Q: The target is the HTH gntR-type domain of YieP, an uncharacterized transcriptional regulator from Escherichia coli, and the binder is a nanobody. What part of the target does the nanobody use?

Target: KNLSYVLAEKLAQRILKGEYEPGTILPGEIELGEQFGVSRTAVREAVKTLTAKGMVLPRPRIGTRVMPQ
Starting nanobody: QVQLQESGGGLVQAGGSLRLSCAASGSISGRNLMGWYRQAPGKQRELVAAISSSGVPNYANSVKGRFTISRDNAANTVYLQMNSLKPEDTAVYYCNVLDFESDDSYEEYWGQGTQVTVSS

Predicted complex (target, then binder):
Amino acid sequence: KNLSYVLAEKLAQRILKGEYEPGTILPGEIELGEQFGVSRTAVREAVKTLTAKGMVLPRPRIGTRVMPQ
Amino acid sequence: QVQLQESGGGLVQAGGSLRLSCAASGSISGRNLMGWYRQAPGKQRELVAAISSSGVPNYANSVKGRFTISRDNAANTVYLQMNSLKPEDTAVYYCNVLDFESDDSYEEYWGQGTQVTVSS
């Protein structure tokens, strides 16, 4: 069982339920790590998975934007 | 093997309060996320609130300001104080634990659920 994939799944569900509005910026790696009790590296890998699925868009110097579903 | 024992559900009038508890038996690592999901008839299970082993909570938007999650790490027990209950909060509430056994692995545990019914 891959920890970064379960984290990605949990974040994806929050996006789909509207807990993070499309067009907004996700909490940063430190904040998400604290909320889930995981490392910043695990959060980064989870965000990478969501990016590959088109659910978020990382933008340099701005943050990771939630995409419309 | 971890088992989750929920308690505190029941019938309450709108505006009332309930406190849910979930005790985890067995061995859980020091890195875990405890929380509550709920499922109303005909709807998908949704997150209500979660709290990490470091004590940082997070909440679904629909319950912010009304529900408070807390935990007792020594007892491996998570609590949900539900105030200002609305009929929309009616659901089966499930305890959930994500135990992060290592940087690469996890186990997920679910309780059997406890019914919360909020009448008008």

A: It uses a helical stretch from Leu3 to Lys17, the chain start at Lys1 and Asn2, and a second patch from Glu34 to Ser39. The site is mixed: Lys1, Lys10, Arg14 and Lys17 are positively charged, Leu3, Val6 and Phe36 are greasy, and Glu19 and Glu34 are negative. Structures and outcomes alike come from a structure prediction model; no assay has tested them. Residues are numbered sequentially along each chain, not by an antibody scheme.

Q: The starting design is the current lead. One variant combines aspartic acid 103 to leucine with glutamic acid 108 to aspartic acid, both in CDR3. How does it fare?

A: It underperforms in silico by a wide margin, so the lead stays. In the lead, the binder's Glu108 forms a salt bridge with the target's Lys10, while Asp103 only grazes Leu3. The variant yields no pose the model trusts. Aspartic acid keeps the charge but is shorter, which may weaken its hold on Lys10; the pairing leaves the share of each substitution open.

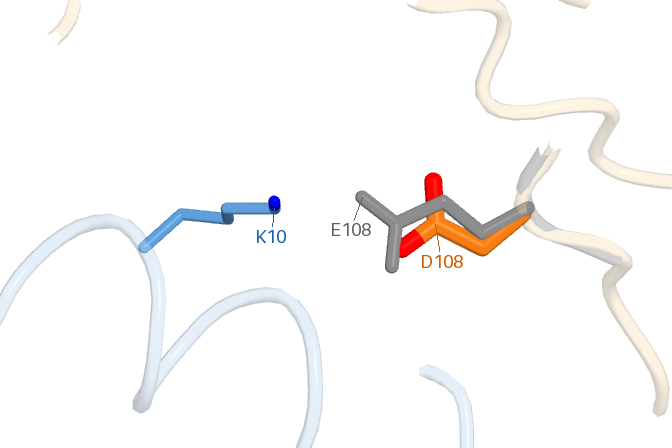
Glutamic acid 108 to aspartic acid, laid onto the earlier design's pose near the target's Lys10, with the old side chain gray, the new one orange and the target's residues blue. Dashes in these pictures mark polar contacts in a single prediction; the description keeps to bonds found in a majority of the models.

Q: What about serine 52 to tyrosine in CDR2, together with phenylalanine 100 to glutamine and tyrosine 106 to glutamine in CDR3?

A: This variant also underperforms heavily in silico. In the lead, the side chain of Ser52 hydrogen-bonds to the backbone of the target's Glu34, Phe100 rests against Leu3 and Val38, and Tyr106 covers Lys1, Asn2 and Val6. None of these contacts can be placed reliably afterwards. Two aromatic rings give way to polar glutamines beside greasy target residues, a likely cost, though the three substitutions are not separated.

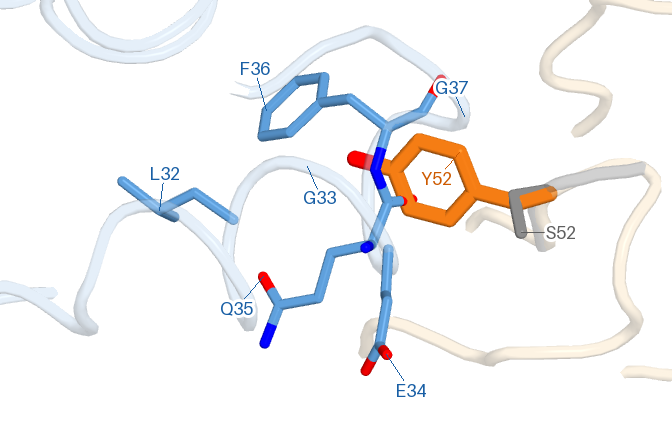
Serine 52 to tyrosine, laid onto the earlier design's pose, with the target's Glu34, Gln35 and Phe36 among the residues drawn.

Q: Leucine 33 to phenylalanine, in CDR1, is a single substitution. Does the ring help?

A: No, the variant falls far behind the current lead in silico. Leu33 sits against the target's Phe36, and with phenylalanine there the model no longer settles on a binding pose. Since nothing else changes, the loss belongs to this substitution. The likely reason is size: the larger side chain may not fit where leucine does.

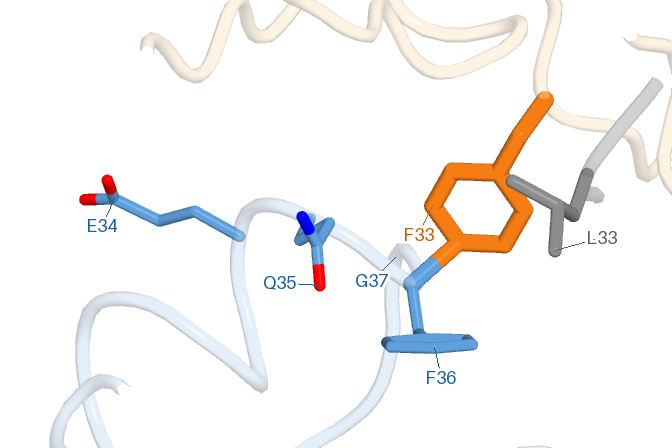
Leucine 33 to phenylalanine, with the target's Glu34, Gln35, Phe36 and Gly37.

Q: Another variant takes serine 52 to leucine and tyrosine 59 to asparagine in CDR2, plus tyrosine 106 to arginine in CDR3. What is the result?

A: It underperforms by a large margin in silico. Ser52 still holds the backbone of the target's Glu34 in the lead, Tyr59 makes only slight contact with Glu19, and Tyr106 covers Lys1, Asn2 and Val6. The variant has no dependable pose. Arginine 106 would bring positive charge close to Lys1, which may repel it, but the blame cannot be divided among the three.

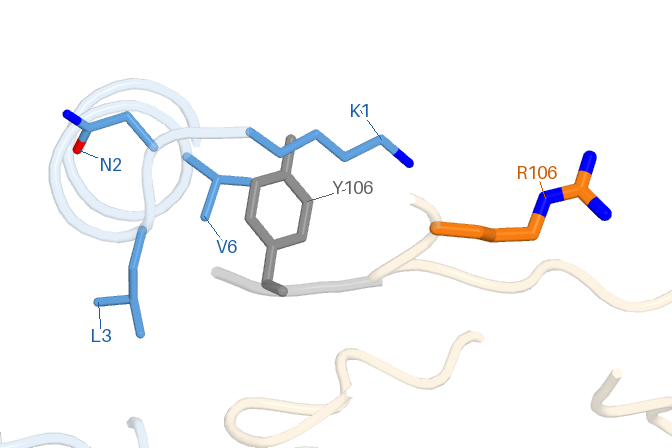
Tyrosine 106 to arginine, laid onto the earlier design's pose, with the target's Lys1, Asn2, Leu3 and Val6.

Q: And serine 52 to alanine alone?

A: This variant outperforms the starting design in silico and becomes the current lead, so Ala52 is carried forward. The side-chain hydrogen bond to the target's Glu34 disappears, leaving light contact with Glu34, Gln35, Phe36 and Gly37. Val56 loses its contact with Gln35, while Asp104 gains a backbone-to-backbone hydrogen bond with Leu3. A small nonpolar side chain may simply suit this spot near Phe36 better than a polar one.

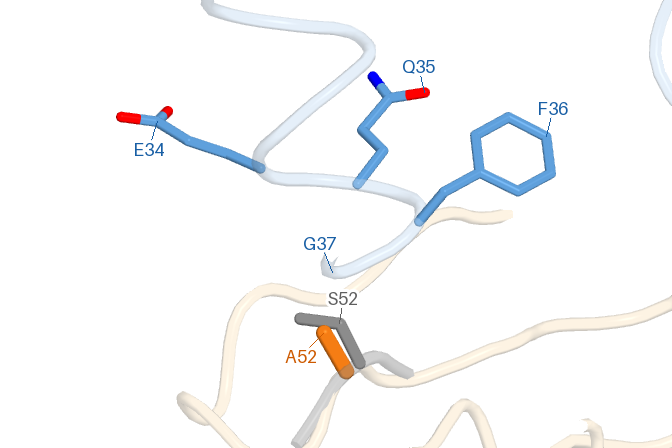
Serine 52 to alanine, with the target's Glu34, Gln35, Phe36 and Gly37.

Q: With Ala52 in place, what does serine 54 to tyrosine do, also in CDR2?

A: It performs about level with the current lead in silico, so the lead is unchanged. Ser54 has only a faint contact with the target's Glu34, and Tyr54 has no lasting one. Nearby, Val56 gains a backbone-to-backbone hydrogen bond with Glu34 and contact with Gln35, yet the predicted ranking hardly moves. This position seems to tolerate a large aromatic side chain without profiting from it.

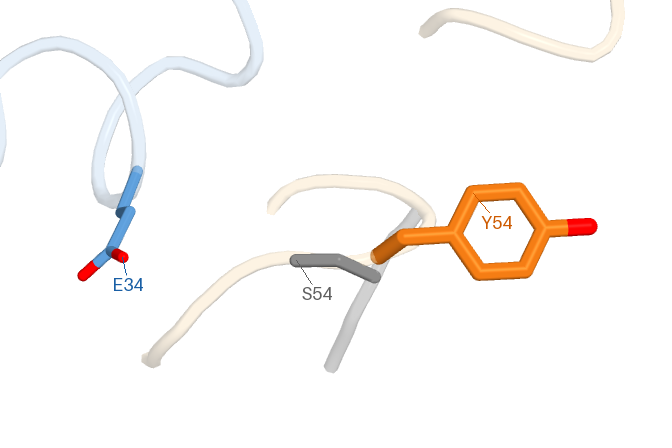
Serine 54 to tyrosine, with the target's Glu34.

Q: Leucine 33 to phenylalanine now comes together with tyrosine 59 to lysine. Does the new background change the picture?

A: No, the variant underperforms in silico, again by a wide margin. Leu33 rests on the target's Phe36 and Tyr59 lies at the fringe near Glu19; with both replaced, confidence in the pose is lost. Phenylalanine 33 is already harmful alone in the starting design, so size at that position may be enough to explain this. The effect of lysine 59 stays hidden here.

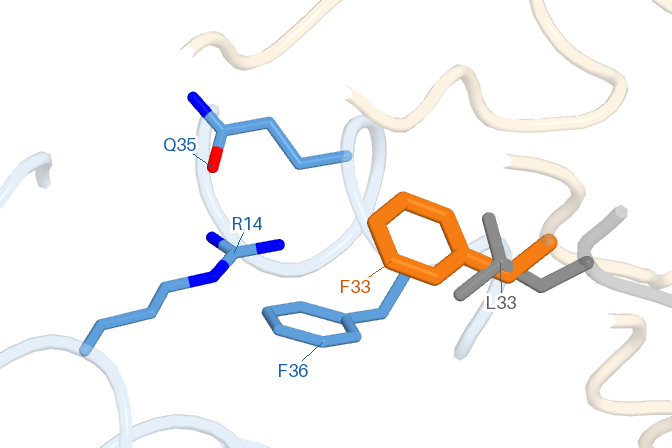
Leucine 33 to phenylalanine, with the target's Arg14, Gln35 and Phe36.

Q: Then what does tyrosine 59 to lysine do by itself?

A: By itself it still drops far below the current lead in silico. The contacts do not explain why: Lys59 grazes the target's Glu19 much as Tyr59 does, and Val56 even gains contact with Gln35. Opposite charges near Glu19 might look promising, but here they bring no predicted benefit.

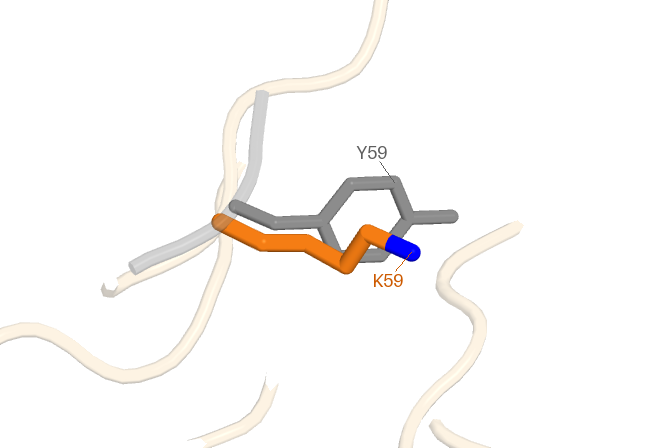
Tyrosine 59 to lysine, with no target residue close enough to be drawn.

Q: A further variant joins alanine 52 to asparagine with phenylalanine 100 to isoleucine and serine 105 to aspartic acid, the latter two in CDR3. How does it compare?

A: It plainly underperforms in silico, though less severely than a collapse of the pose. Asn52 restores a side-chain hydrogen bond to the backbone of the target's Glu34, but Val56 loses its contact with Glu34. Ile100 keeps Leu3 and gives up Val38, and Asp105 makes no stable contact. Asp103 gains bonds to Leu3 and Ser39 as Asp104 loses its own to Leu3. A polar side chain at 52 may again be unfavorable, but the combination does not prove it.

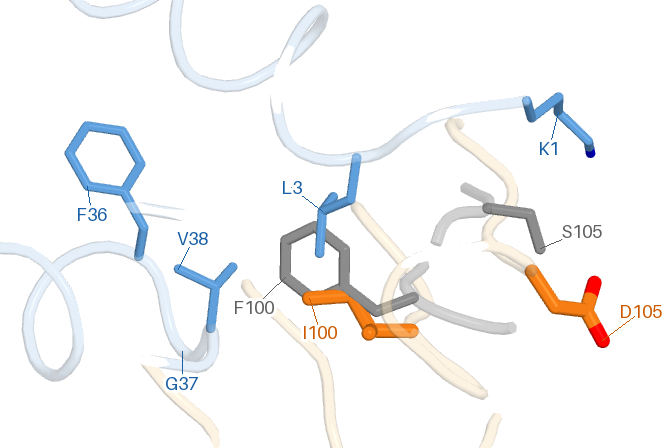
Phenylalanine 100 to isoleucine and serine 105 to aspartic acid, with the target's Lys1, Leu3, Phe36, Gly37 and Val38.

Q: What of tyrosine 106 to lysine with glutamic acid 108 to histidine, both in CDR3?

A: This variant underperforms very strongly in silico. In the current lead, Tyr106 covers the target's Lys1, Asn2, Leu3 and Val6, and Glu108 pairs with Lys10. Neither arrangement survives in a credible pose. The pair brings positive charge toward Lys1 and removes the negative charge facing Lys10, so electrostatics probably count against it, in unknown shares.

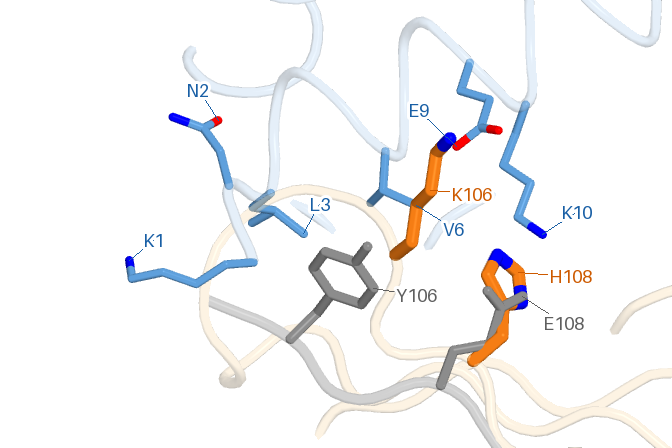
Tyrosine 106 to lysine and glutamic acid 108 to histidine, laid onto the earlier design's pose, with the target's Lys1, Val6 and Lys10 among the residues drawn.

Q: Phenylalanine 100 to isoleucine is now tried alone. Is the ring needed?

A: Apparently not: the variant is on a par with the current lead in silico, and the lead stays. Ile100 still rests against the target's Leu3 but no longer against Val38. Asp103 gains a hydrogen bond to Ser39, while Asp104 loses its backbone bond to Leu3. A greasy side chain without a ring seems sufficient here.

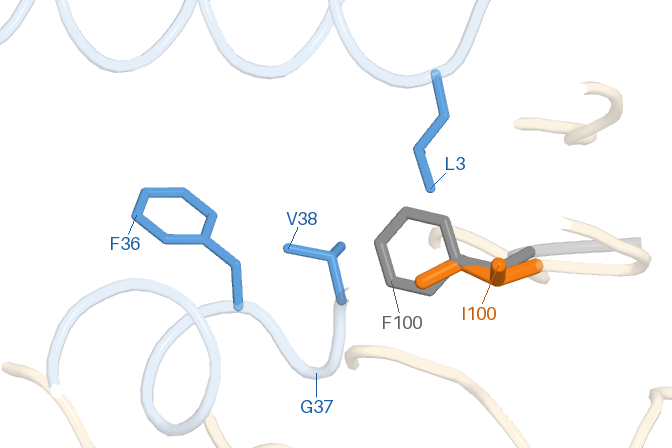
Phenylalanine 100 to isoleucine, with the target's Leu3, Phe36, Gly37 and Val38.

Q: How about tyrosine 106 to aspartic acid as a single substitution?

A: It underperforms in silico by a large margin. Tyr106 spans the target's Lys1, Asn2, Leu3 and Val6, and the model finds no convincing pose once it is gone. Negative charge might be expected to suit Lys1, so the loss suggests that the broad aromatic surface matters more.

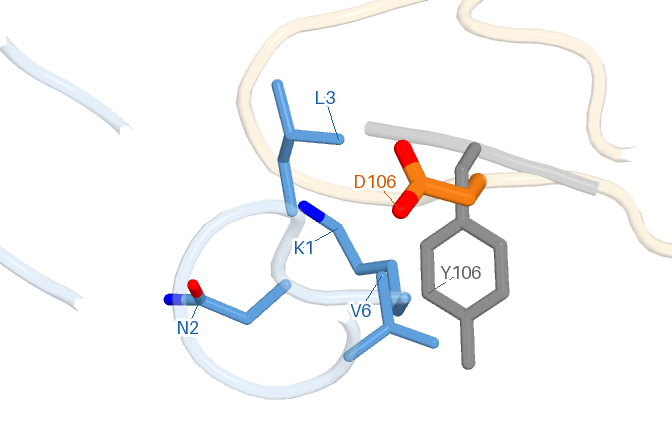
Tyrosine 106 to aspartic acid, laid onto the earlier design's pose, with the target's Lys1, Asn2, Leu3 and Val6.

Q: Consider valine 56 to alanine in CDR2 with aspartic acid 103 to serine and aspartic acid 104 to glutamic acid in CDR3.

A: The combination trails the current lead by a wide margin in silico. Val56 leans on the target's Glu34, Asp103 brushes Leu3, and Asp104 bonds to Leu3 backbone to backbone. All of this becomes uncertain in the variant. Alanine offers less surface than valine, which may contribute, but no single substitution can be held responsible.

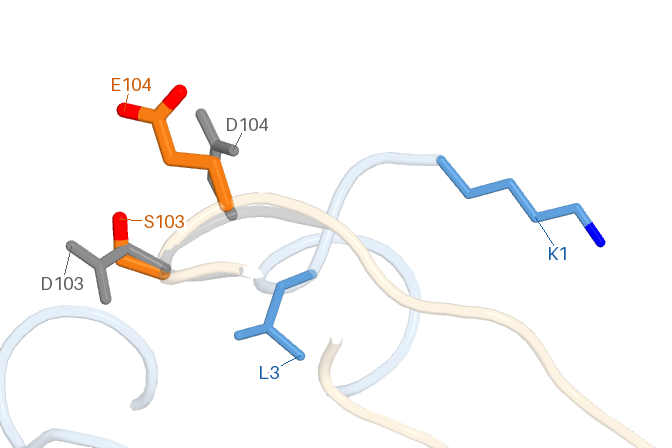
Aspartic acid 103 to serine and aspartic acid 104 to glutamic acid, with the target's Lys1 and Leu3.

Q: Can CDR2 go smaller still, with alanine 52 to glycine and serine 54 to glycine?

A: The prediction says no: this variant underperforms heavily in silico. Ala52 lies lightly over the target's Glu34, Gln35, Phe36 and Gly37, and Ser54 just reaches Glu34. With two glycines, the pose is no longer reliable. Glycine makes a chain more flexible, which may unsettle the loop, although the two positions are not tested apart.

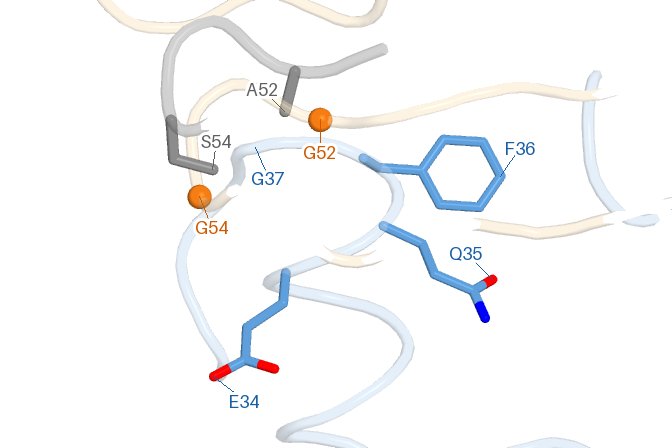
Alanine 52 to glycine and serine 54 to glycine, with the target's Glu34, Gln35, Phe36 and Gly37.

Q: What happens with glutamic acid 108 to tyrosine alone?

A: The variant falls far short of the current lead in silico. Glu108 makes a salt bridge with the target's Lys10, and no trustworthy pose remains without it. Tyrosine carries no negative charge to answer that lysine, the most likely reason for the loss.

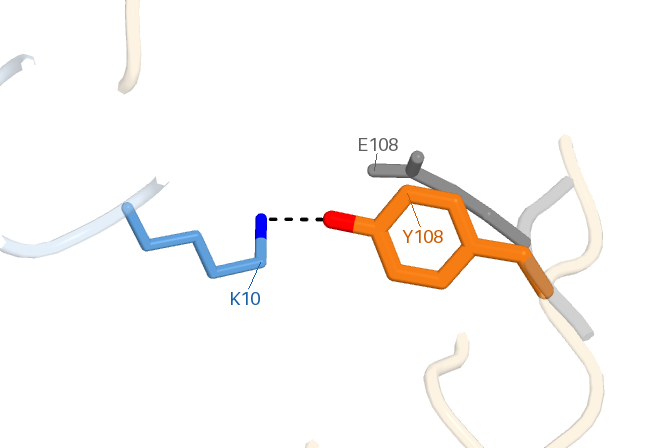
Glutamic acid 108 to tyrosine, with the target's Lys10.

Q: Another variant has asparagine 58 to tryptophan and tyrosine 59 to glutamic acid in CDR2, and leucine 98 to glutamic acid in CDR3. Does it gain anything?

A: It gains contacts but underperforms by a wide margin in silico. Trp58 covers the target's Arg14, Glu19 and Gln35, where Asn58 bonds to Arg14 and touches Gln35. Glu98 forms a salt bridge with Lys10. Against that, Glu59 has no firm contact, the framework's Leu47 loses Arg14, and Tyr106 loses Asn2. The contacts do not settle which substitution does the damage.

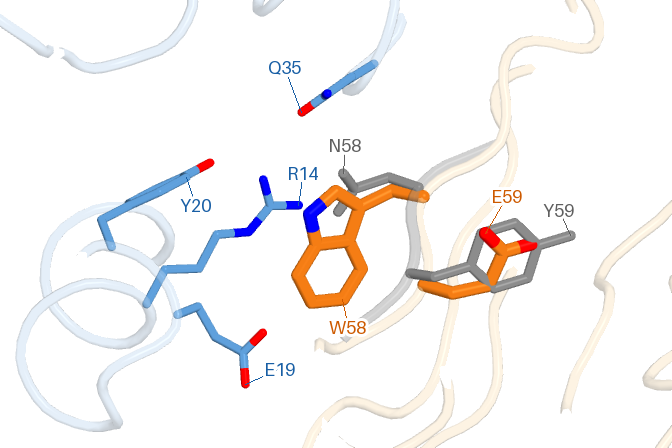
Asparagine 58 to tryptophan and tyrosine 59 to glutamic acid, with the target's Arg14, Glu19, Tyr20 and Gln35.

Q: What about serine 29 to phenylalanine in CDR1 with glutamic acid 101 to isoleucine and serine 105 to aspartic acid in CDR3?

A: This variant outperforms the current lead in silico and replaces it, so Phe29, Ile101 and Asp105 join Ala52. Positions 29 and 101 have no steady target contact before or after. The side chain of Asp105 hydrogen-bonds to the backbone of the target's Lys1, and Glu107 adds contact with Lys1. Negative charge near that lysine may help, but the gain cannot be assigned to one substitution.

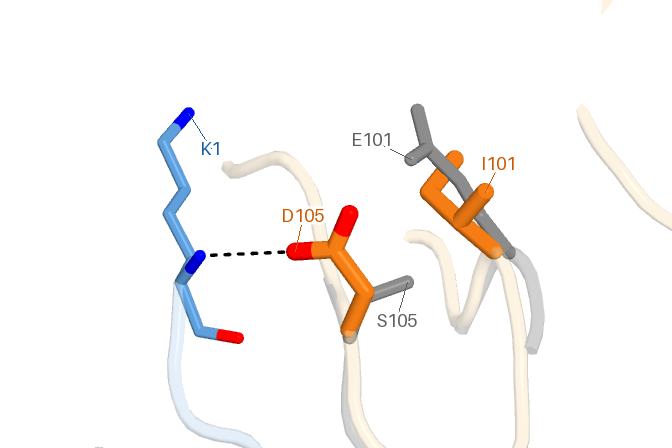
Glutamic acid 101 to isoleucine and serine 105 to aspartic acid, with the target's Lys1.

Q: On this lead, three CDR3 substitutions come together: leucine 98 to valine, phenylalanine 100 to tyrosine and tyrosine 106 to serine. What do they do?

A: They leave the variant far behind in silico. Leu98 rests on the target's Val6, Phe100 on Leu3 and Val38, and Tyr106 on Lys1, Asn2, Leu3 and Val6. No firm pose is predicted afterwards. Serine 106 gives up most of a large aromatic surface, a plausible cause, though the other two changes may contribute.

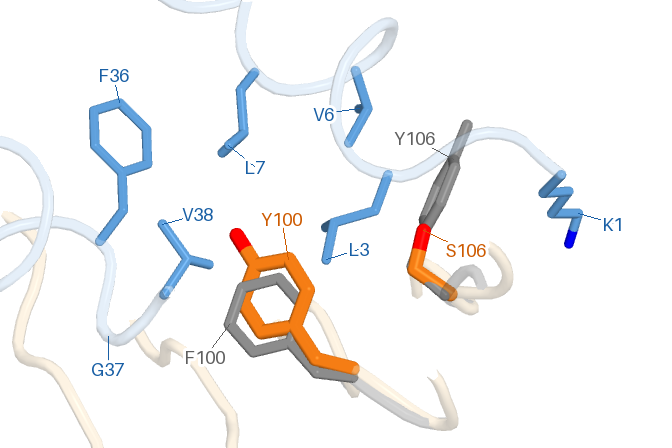
Phenylalanine 100 to tyrosine and tyrosine 106 to serine, laid onto the earlier design's pose, with the target's Lys1, Leu3, Val6 and Val38 among the residues drawn.

Q: And tyrosine 59 to proline in CDR2 with phenylalanine 100 to valine in CDR3?

A: The variant outperforms the current lead in silico, and both substitutions are kept. The contacts do not explain the gain. Pro59 grazes the target's Glu19, and Val100 touches Leu3, Gly37 and Val38 more lightly than Phe100 does. Asp103 gains a hydrogen bond to Ser39, but Arg31 loses its bond to the backbone of Gly37, and Asn58 loses both its bond to Arg14 and its contact with Gln35.

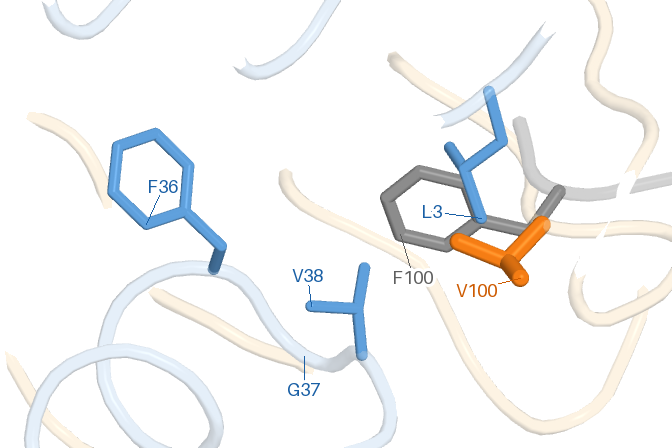
Phenylalanine 100 to valine, with the target's Leu3, Phe36, Gly37 and Val38.

Q: Which design is the overall best, and how far is it from the start?

A: It is this lead, carrying Phe29, Ala52, Pro59, Val100, Ile101 and Asp105. It outperforms the starting design by a wide margin in silico, with a confidently predicted interface.

Best nanobody: QVQLQESGGGLVQAGGSLRLSCAASGSIFGRNLMGWYRQAPGKQRELVAAIASSGVPNPANSVKGRFTISRDNAANTVYLQMNSLKPEDTAVYYCNVLDVISDDDYEEYWGQGTQVTVSS

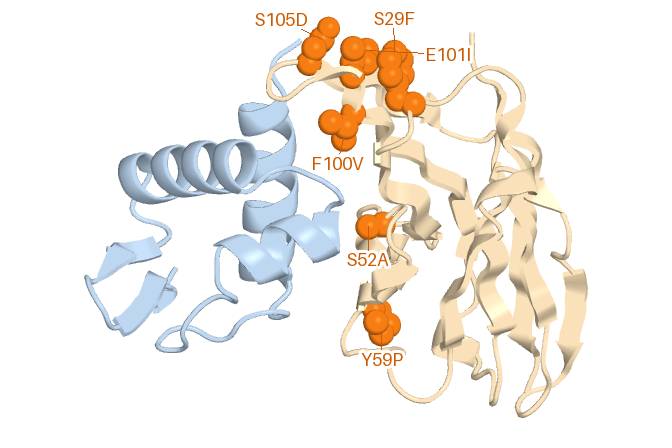
The whole final complex, with the target pale blue, the binder pale orange and the side chains that differ from the start shown as orange spheres.

Q: What, then, does this target want from a binder?

A: The predictions favor a CDR3 that joins a broad aromatic surface to negative charge. Tyr106 should stay aromatic: it covers the target's Lys1, Asn2, Leu3 and Val6, and every replacement tried fails, with aspartic acid failing alone. Position 108 wants glutamic acid facing Lys10; tyrosine fails alone, and aspartic acid and histidine fail in combinations. Glu107 pairs with Lys1 throughout, though it is never varied. Aspartic acid 105 can add a bond there, but it appears in both a weaker and a stronger combination.

Around the greasy patch, fit matters more than bulk. Position 33 wants leucine against Phe36, not phenylalanine. Position 52 favors small, nonpolar alanine over serine; larger, polar or glycine replacements do worse, though only in combinations. Position 100 accepts isoleucine and, alongside proline 59, valine. Leu98 meets Val6 and is best kept, since both changes there sit in failing combinations. At position 59, lysine is best avoided, while proline is promising but not isolated. Extra contacts alone are a poor guide: some variants gain them and still fall behind.